Changing a minibinder against a Tox-PL-2 domain-containing protein

The target is a Tox-PL-2 domain-containing protein from Cyanobacteriota, possibly just one domain of it.

Target sequence: MSDDELRQQISEIASKYKLFECNACALNIKNFLIQREISGKKVKIYTGSAKGKYGNIYNDDIGQNIATNGRHEGIAVQINGEELIFDNIHNKGIPKQEWLAKFYCLALDLGGQFEITEIEF

Starting binder sequence: NLYDFFTEEEKGMSKREQYEAKKKDARELKEMLAKAKSERARRFLTQLVTDYTKVVESLEREVQ

Co-folded model of the target and the binder:
């Protein structure tokens, strides 16, 4: 499978998921990759709190809240020598640094930062 | 969904308690918006105030 074909198939999977469905999106992309013996990473961001308004995560590109439990995740895959992250919002894949920069939360407004976790598979 | 903006703890509250909690959240978010220092923060807080105001209005109809 070519890298362009791989990107297209991951994008098709991701495109089926709605707002607030990032876990299911990431799981299905991961399962697809594992079945094809393709390496990737689950990339998770956390606001530091899931309590009340501190659990809201906003995405600049769609201008909406995309999480209320303080957590969001996507799947990182190497495509044509570049690490792209796919999620239910950026379903065509974007570079990791662009992806991380798209999200905002109350903690950032107060001078904090997202907690980032990467889990290889 | 209205309850997308609730923690599991808040979902266990009475409707009256949920209404009062979300009114408090909306009020505090409006205060933060008034103090916002950047356009990004203003866009974020404006959207959040809008969302929480809709939640409060929906809950108000349920407790009336």
């Amino acid at each position: 499978m070519s890298d362009d074909e791989l990107r297209q198939q991951i994008s098709e999977i991701a495109s089926k998921y709605k707002l607030f469905e990032c876990n299911a999106c990431a799981l299905n992309i991961k399962n697809f990759l594992i079945q094809r013996e393709i390496s990737g990473k689950k990339v998770k961001i956390y606001t530091g709190s899931a309590k009340g308004k501190y659990g809201n995560i906003y995405n600049d590109d769609i201008g909406q809240n995309i999480a209320t439990n303080g957590r969001h995740e996507g799947i990182a895959v190497q495509i044509n020598g570049e690490e792209l992250i796919f999620d239910n919002i950026h379903n065509k894949g974007i570079p990791k640094q662009e992806w991380l920069a798209k999200f905002y939360c109350l903690a950032l407004d107060l001078g904090g930062q997202f907690e980032i976790t990467e889990i290889e598979f | 969904n209205l309850y997308d903006f609730f923690t599991e703890e808040e979902k266990g509250m009475s409707k009256r308690e949920q209404y009062e909690a979300k009114k408090k959240d909306a009020r505090e978010l409006k205060e933060m918006l008034a103090k916002a220092k950047s356009e990004r923060a203003r866009r974020f807080l404006t959207q959040l105030v809008t969302d929480y105001t809709k939640v409060v209005e929906s809950l108000e109809r349920e407790v009336q």

Every structure and every effect on binding described here comes from computation, and none has been measured.

What happens when D4L puts a leucine in the binder's N-terminal loop? Predicted affinity rises. The backbone hydrogen bond to target T68 stays, and the leucine adds packing against target F20, an aromatic ring that probably suits it better than it suits a charged aspartate. Elsewhere, binder D25 gains contacts with target K53, while binder Q47 slips off target Y58. This variant becomes the running best.

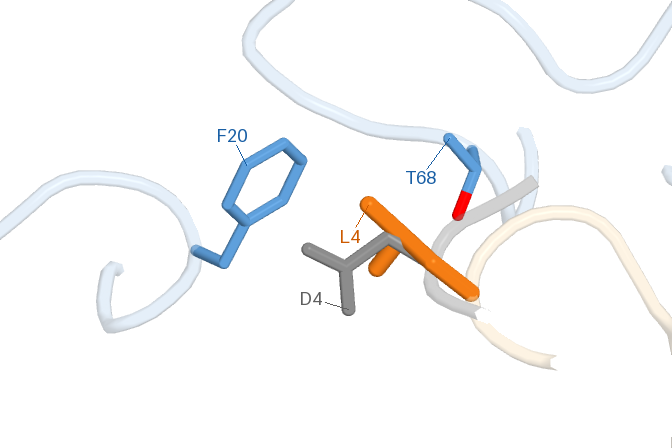
D4L beside target F20 and T68, with the old side chain gray, the new one orange and target residues blue. Only one of the repeated predictions is pictured each time, with dashes for its possible hydrogen bonds; a bond that most other predictions lack is treated as absent in the text.

How do R43K and Q47L fare together in the binder's third helix? Computed binding goes up, and both are carried forward. K43, like the arginine, only grazes target Y58. Where Q47 brushed target N65, L47 rests against target Y58 and Q64. Binder A41 and L48 also gain packing, on target Y104 and L106 respectively. More nonpolar contact is a plausible cause, though neither change is tested alone.

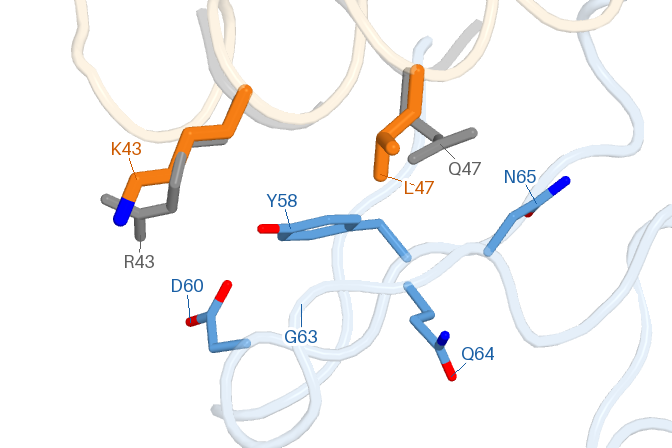
Q47L and R43K with target Y58, D60, G63, Q64 and N65.

Does a longer acid matter, with D25E in the second helix? Predicted affinity holds about level, so the running best keeps D25. The glutamate retains the hydrogen bond to the backbone of target K53, but trades the salt bridge and packing there for contact with target G52. Binder M32 now touches K53, and these gains and losses may cancel.

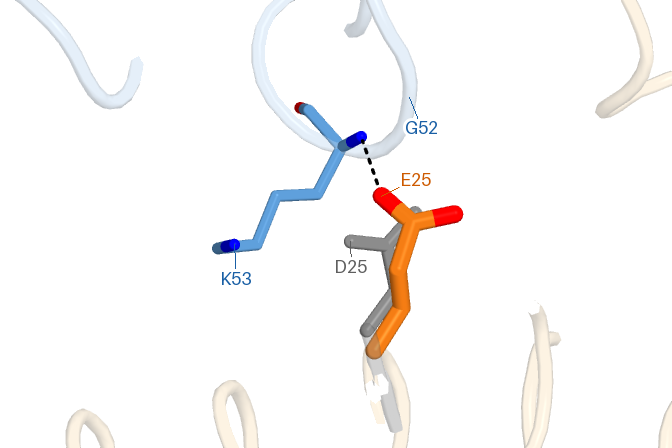
D25E next to target G52 and K53.

What if L4D returns aspartate to the loop? The variant scores below the running best. Its backbone still bonds to target T68, but the contact with target F20 disappears, and binder D25 loses its packing and hydrogen bond with target K53. This mirrors the first variant and supports the value of leucine here.

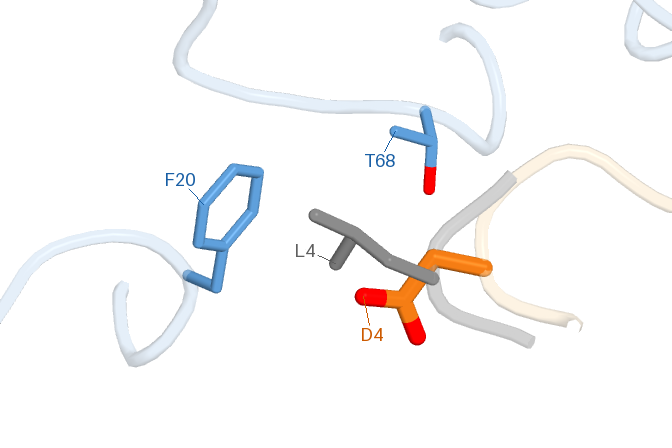
L4D with target F20 and T68.

What does Y52Q do to the third helix's hold on the target? It is predicted to weaken binding greatly. The tyrosine lies against target K53 and hydrogen-bonds to target N56, whereas glutamine finds no lasting partner. Binder A41 also leaves target Y104. Glutamine can form hydrogen bonds, but it probably lacks the reach and flat surface that let tyrosine do both jobs.

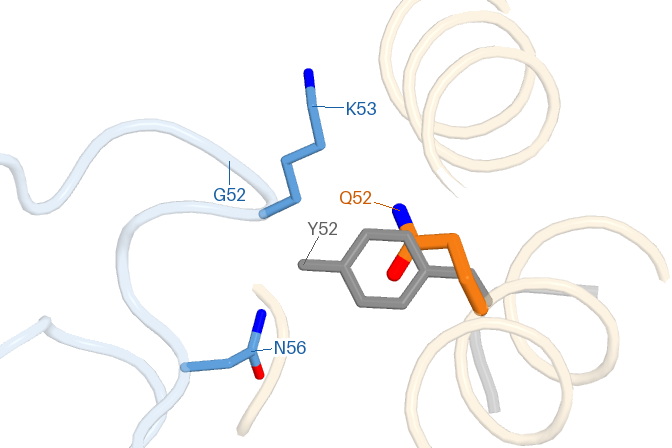
Y52Q near target G52, K53 and N56.

And Y52N, combined with L29E in the second helix? Computed binding goes down sharply. In the running best, both binder residues lean on target K53, and Y52 also bonds to target N56. The variant cannot be placed reliably on the target, so its contacts are unknown. Removing nonpolar surface from around the lysine's long chain may be costly, but the two changes cannot be separated.

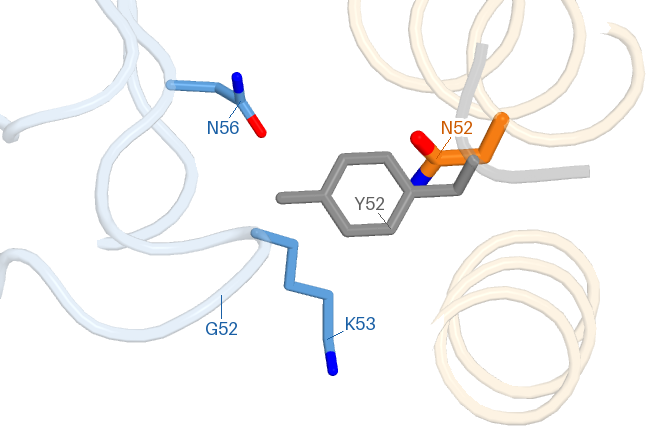
Y52N with target G52, K53 and N56.

Does the branching of the loop side chain matter, as in L4I? The variant scores about the same as the running best, which keeps L4. Isoleucine makes the same contact with target F20 and the same backbone bond to target T68, so this spot seems to accept either aliphatic shape.

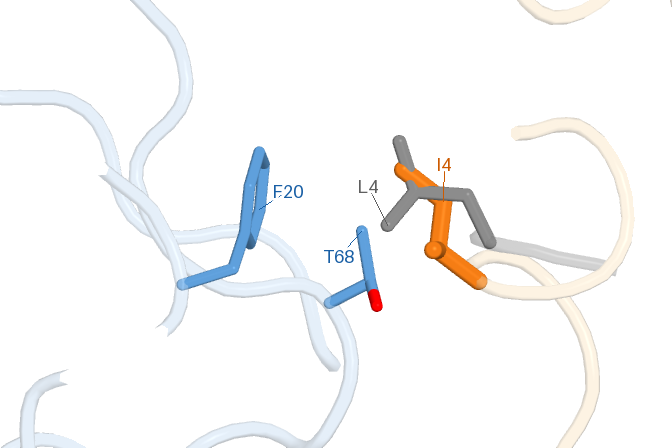
L4I beside target F20 and T68.

What comes of pairing L4D with A41S, near the start of the third helix? Predicted affinity falls. Serine keeps alanine's contact with target Y104 and adds a hydrogen bond to target D109. However, position 4 loses target F20, and binder D25 loses its bond to the backbone of target K53. L4D alone gives a similar outcome, so the new hydrogen bond apparently does not repay that cost.

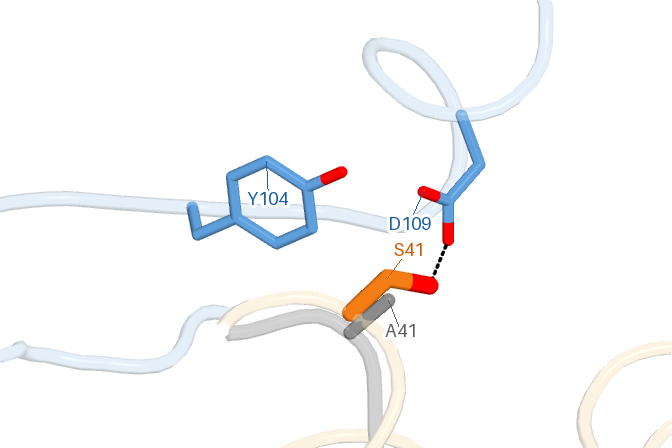
A41S with target Y104 and D109.

How about L4F in the loop together with K43T in the third helix? This pair scores far below the running best. Phenylalanine preserves leucine's contacts with target F20 and T68, and threonine sits against target Y58, which the lysine hardly reached. Only the packing of binder A41 on target Y104 is lost. The contacts do not explain so large a drop.

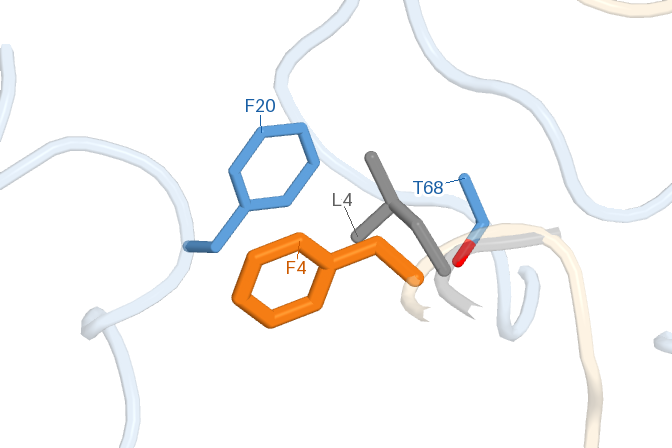
L4F next to target F20 and T68.

What follows from T7W in the loop and R40Q in the third helix? Predicted affinity falls steeply. R40 forms a salt bridge with target D60, hydrogen-bonds to the backbones of target A101 and F103, and lies along target Y104. The shorter, neutral glutamine keeps only the packing and a hydrogen bond to D60. T7 just skims target A50, W7 has no stable contact, and binder L4 loses its bond to target T68. The arginine's network is the likelier cause, although this variant does not isolate it.

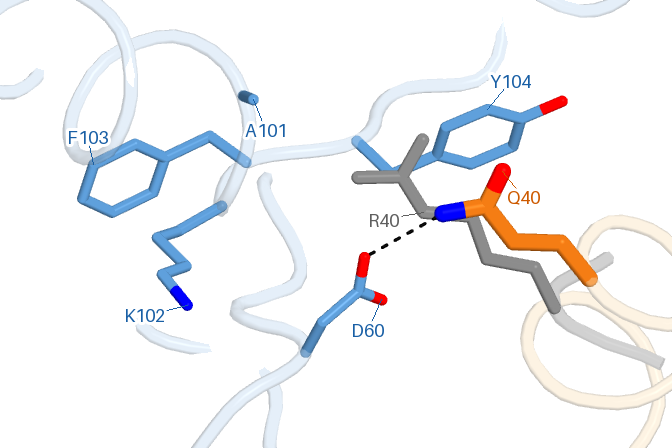
R40Q among target D60, A101, K102, F103 and Y104.

Where does L4D lead when it comes with F44L in the third helix? Computed binding goes up, and the running best now carries D4 and L44. F44 spreads over target N56, I57, Y58, Y104, C105 and L106. Leucine keeps Y58, Y104 and L106 and adds target N65. Binder S38 gains a hydrogen bond to target D109, and binder K43 settles on Y58.

Against that, position 4 gives up target F20, binder D25 loses its hydrogen bond to target K53, and binder L48 leaves target L106. Since L4D alone lowers predicted affinity, the gain points to F44L. Perhaps the smaller side chain lets the helix seat more comfortably.

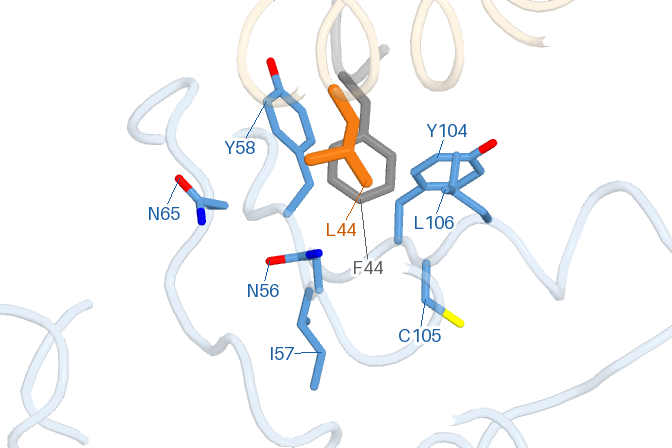
F44L with target N56, I57, Y58, N65, Y104, C105 and L106.

What if two more leucines of that helix change size, through L45V and L48F? The pair is predicted to weaken binding severely. L45 ordinarily touches target L106 and L48 touches target N56, but the variant has no dependable bound arrangement to compare. Valine is shorter and less at home in a helix, while phenylalanine needs more room, so either could be responsible.

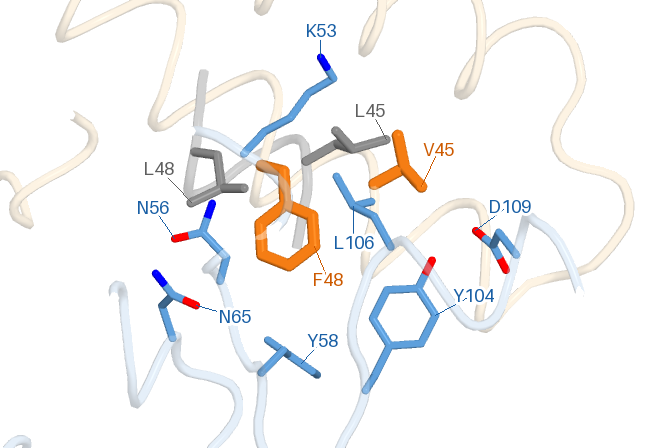
L48F and L45V with target K53, N56, Y58, N65, Y104, L106 and D109.

How does the binder respond to R40Y alone? Computed binding goes down a long way, and no trustworthy placement emerges. Tyrosine has no positive charge for target D60 and is unlikely to reproduce arginine's bonds to the backbones of target A101 and F103. As with glutamine at this position, the result suggests a need for both charge and several hydrogen-bond donors.

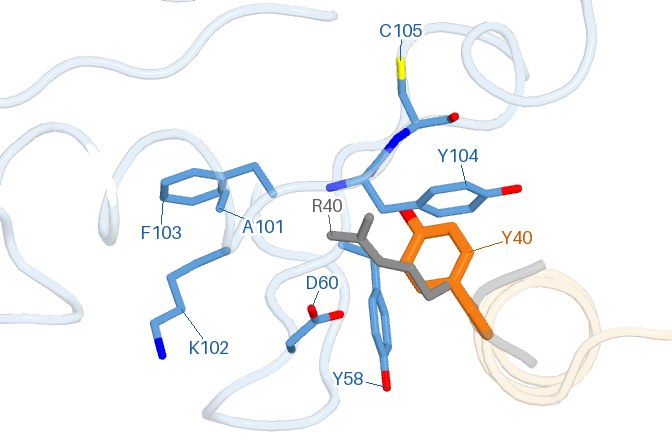
R40Y laid onto the earlier design's pose, near target D60, A101, F103 and Y104.

What is the effect of F6I in the loop with L44M in the third helix? The variant lands far below the running best in computed binding. Neither residue at position 6 holds a steady contact with the target. Methionine touches the same broad patch that F44 did, leaving target N65, while binder S38 loses target D109 and binder K43 loses target Y58. Broader contact at 44 need not help, though F6I might instead disturb the binder's own fold.

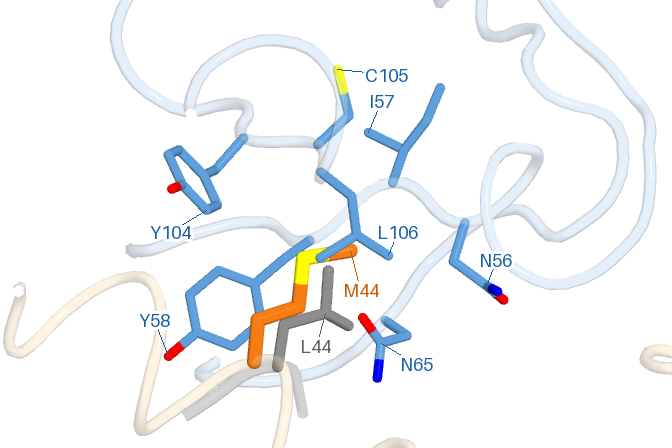
L44M among target N56, I57, Y58, N65, Y104, C105 and L106.

And L44I with L47Y, one helical turn apart? Predicted affinity falls markedly. Isoleucine retains target Y58 and Y104 but misses N65 and L106, and tyrosine stays on Y58 while exchanging target Q64 for G63. Binder L48 and D51 gain contacts with Y58, but binder F5, S38 and K43 lose theirs with target T68, D109 and Y58 respectively. The new shapes may shift the helix, with neither one singled out.

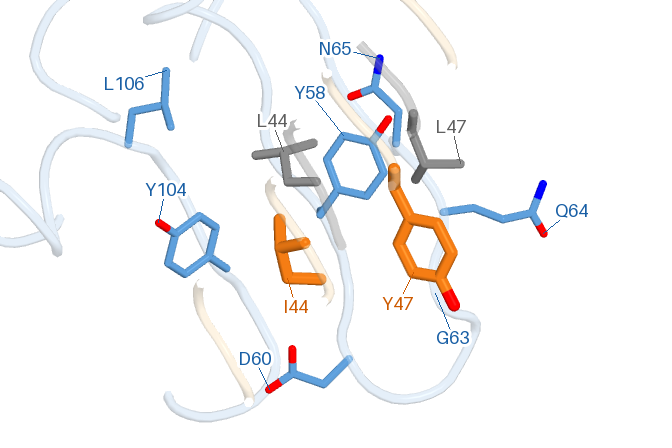
L44I and L47Y with target Y58, G63, Q64, N65, Y104 and L106.

What happens with D4Q in the loop and A41L in the third helix? Together they are predicted to weaken binding substantially. Glutamine keeps the backbone bond to target T68 and reaches target F20. Leucine presses on target Y104 and D109, which alanine scarcely meets. Binder M32 and L44 gain packing too, yet binder S38 loses its hydrogen bond to D109. Crowding at position 41 may outweigh the added contacts.

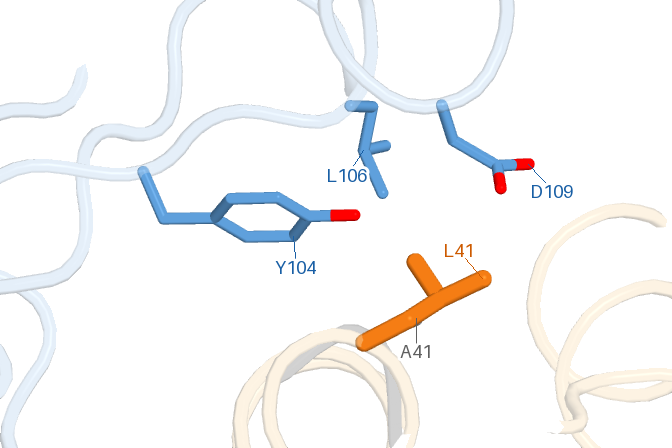
A41L beside target Y104, L106 and D109.

What does A41M do by itself? Computed binding goes down heavily. Like leucine, methionine lies against target Y104 and D109, and the bond from binder S38 to D109 disappears. Binder L44 picks up target C105, while binder L47 loses target Q64. This single change strengthens the inference that a bulky nonpolar group at 41 interferes with polar contact to the target's aspartate.

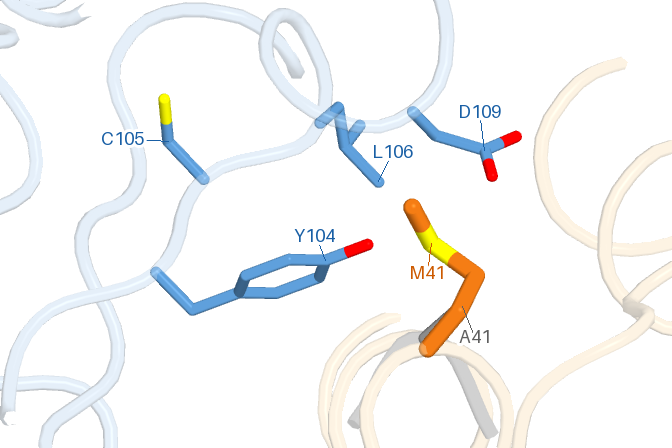
A41M with target Y104, C105, L106 and D109.

How does E28R in the second helix combine with L47F in the third? The variant scores far below the running best. E28 has packing and a salt bridge with target K53, whereas arginine, sharing the lysine's charge, finds no regular contact. F47 moves from target Y58 and Q64 to N65. Binder D4 and F5 leave target T68, binder S38 leaves target D109, and binder K11 comes near the like-charged target K51. New bonds from binder D4 and Y52 to the target's backbone apparently do not compensate. Either change could drive this rearrangement.

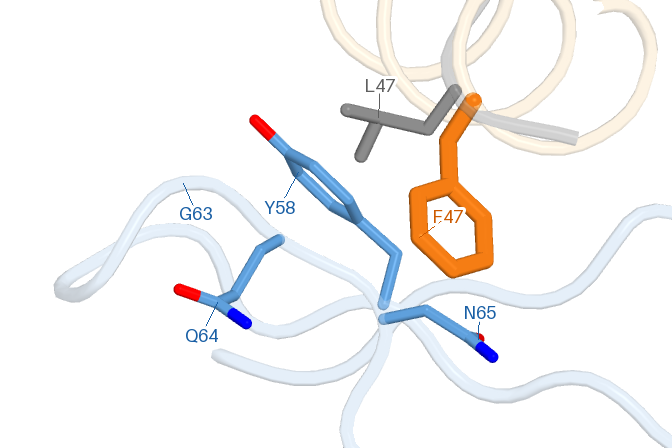
L47F near target Y58, G63, Q64 and N65.

The best design overall is the one produced by L4D with F44L. It differs from the start by R43K, F44L and Q47L, and its predicted affinity is far higher, with a confidently modelled interface.

Final binder sequence: NLYDFFTEEEKGMSKREQYEAKKKDARELKEMLAKAKSERARKLLTLLVTDYTKVVESLEREVQ

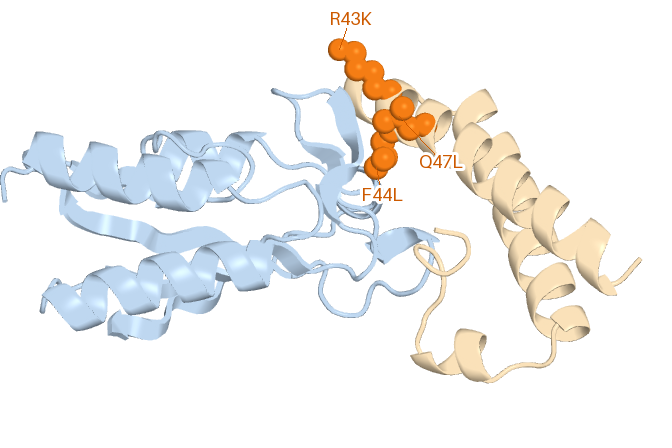
The whole final complex, with the target pale blue, the binder pale orange and side chains that differ from the start as orange spheres.

What, then, does this target want from a binder? The predictions favor a third helix that offers medium-sized aliphatic side chains: L44 against target Y58, N65, Y104 and L106, and L47 against target Y58 and Q64, supported by binder L45 and L48. At one end, they favor arginine at 40 for target D60 and the nearby backbone, and a small residue at 41 that leaves binder S38 free to reach target D109. At the other, they favor tyrosine at 52 for target K53 and N56, with acids at 25 and 28 and leucine at 29 around that lysine. Leucine or isoleucine at 4 adds a useful contact with target F20, though neither is tested alongside L44.

The predictions argue against bulk at 41 and against replacing binder R40 or Y52. Less certainly, because those changes come in pairs, they also disfavor aromatic rings at 47 or 48 and a positive charge at 28. Side chains that fit while preserving the neighboring polar bonds tend to fare better than those that simply touch more of the target.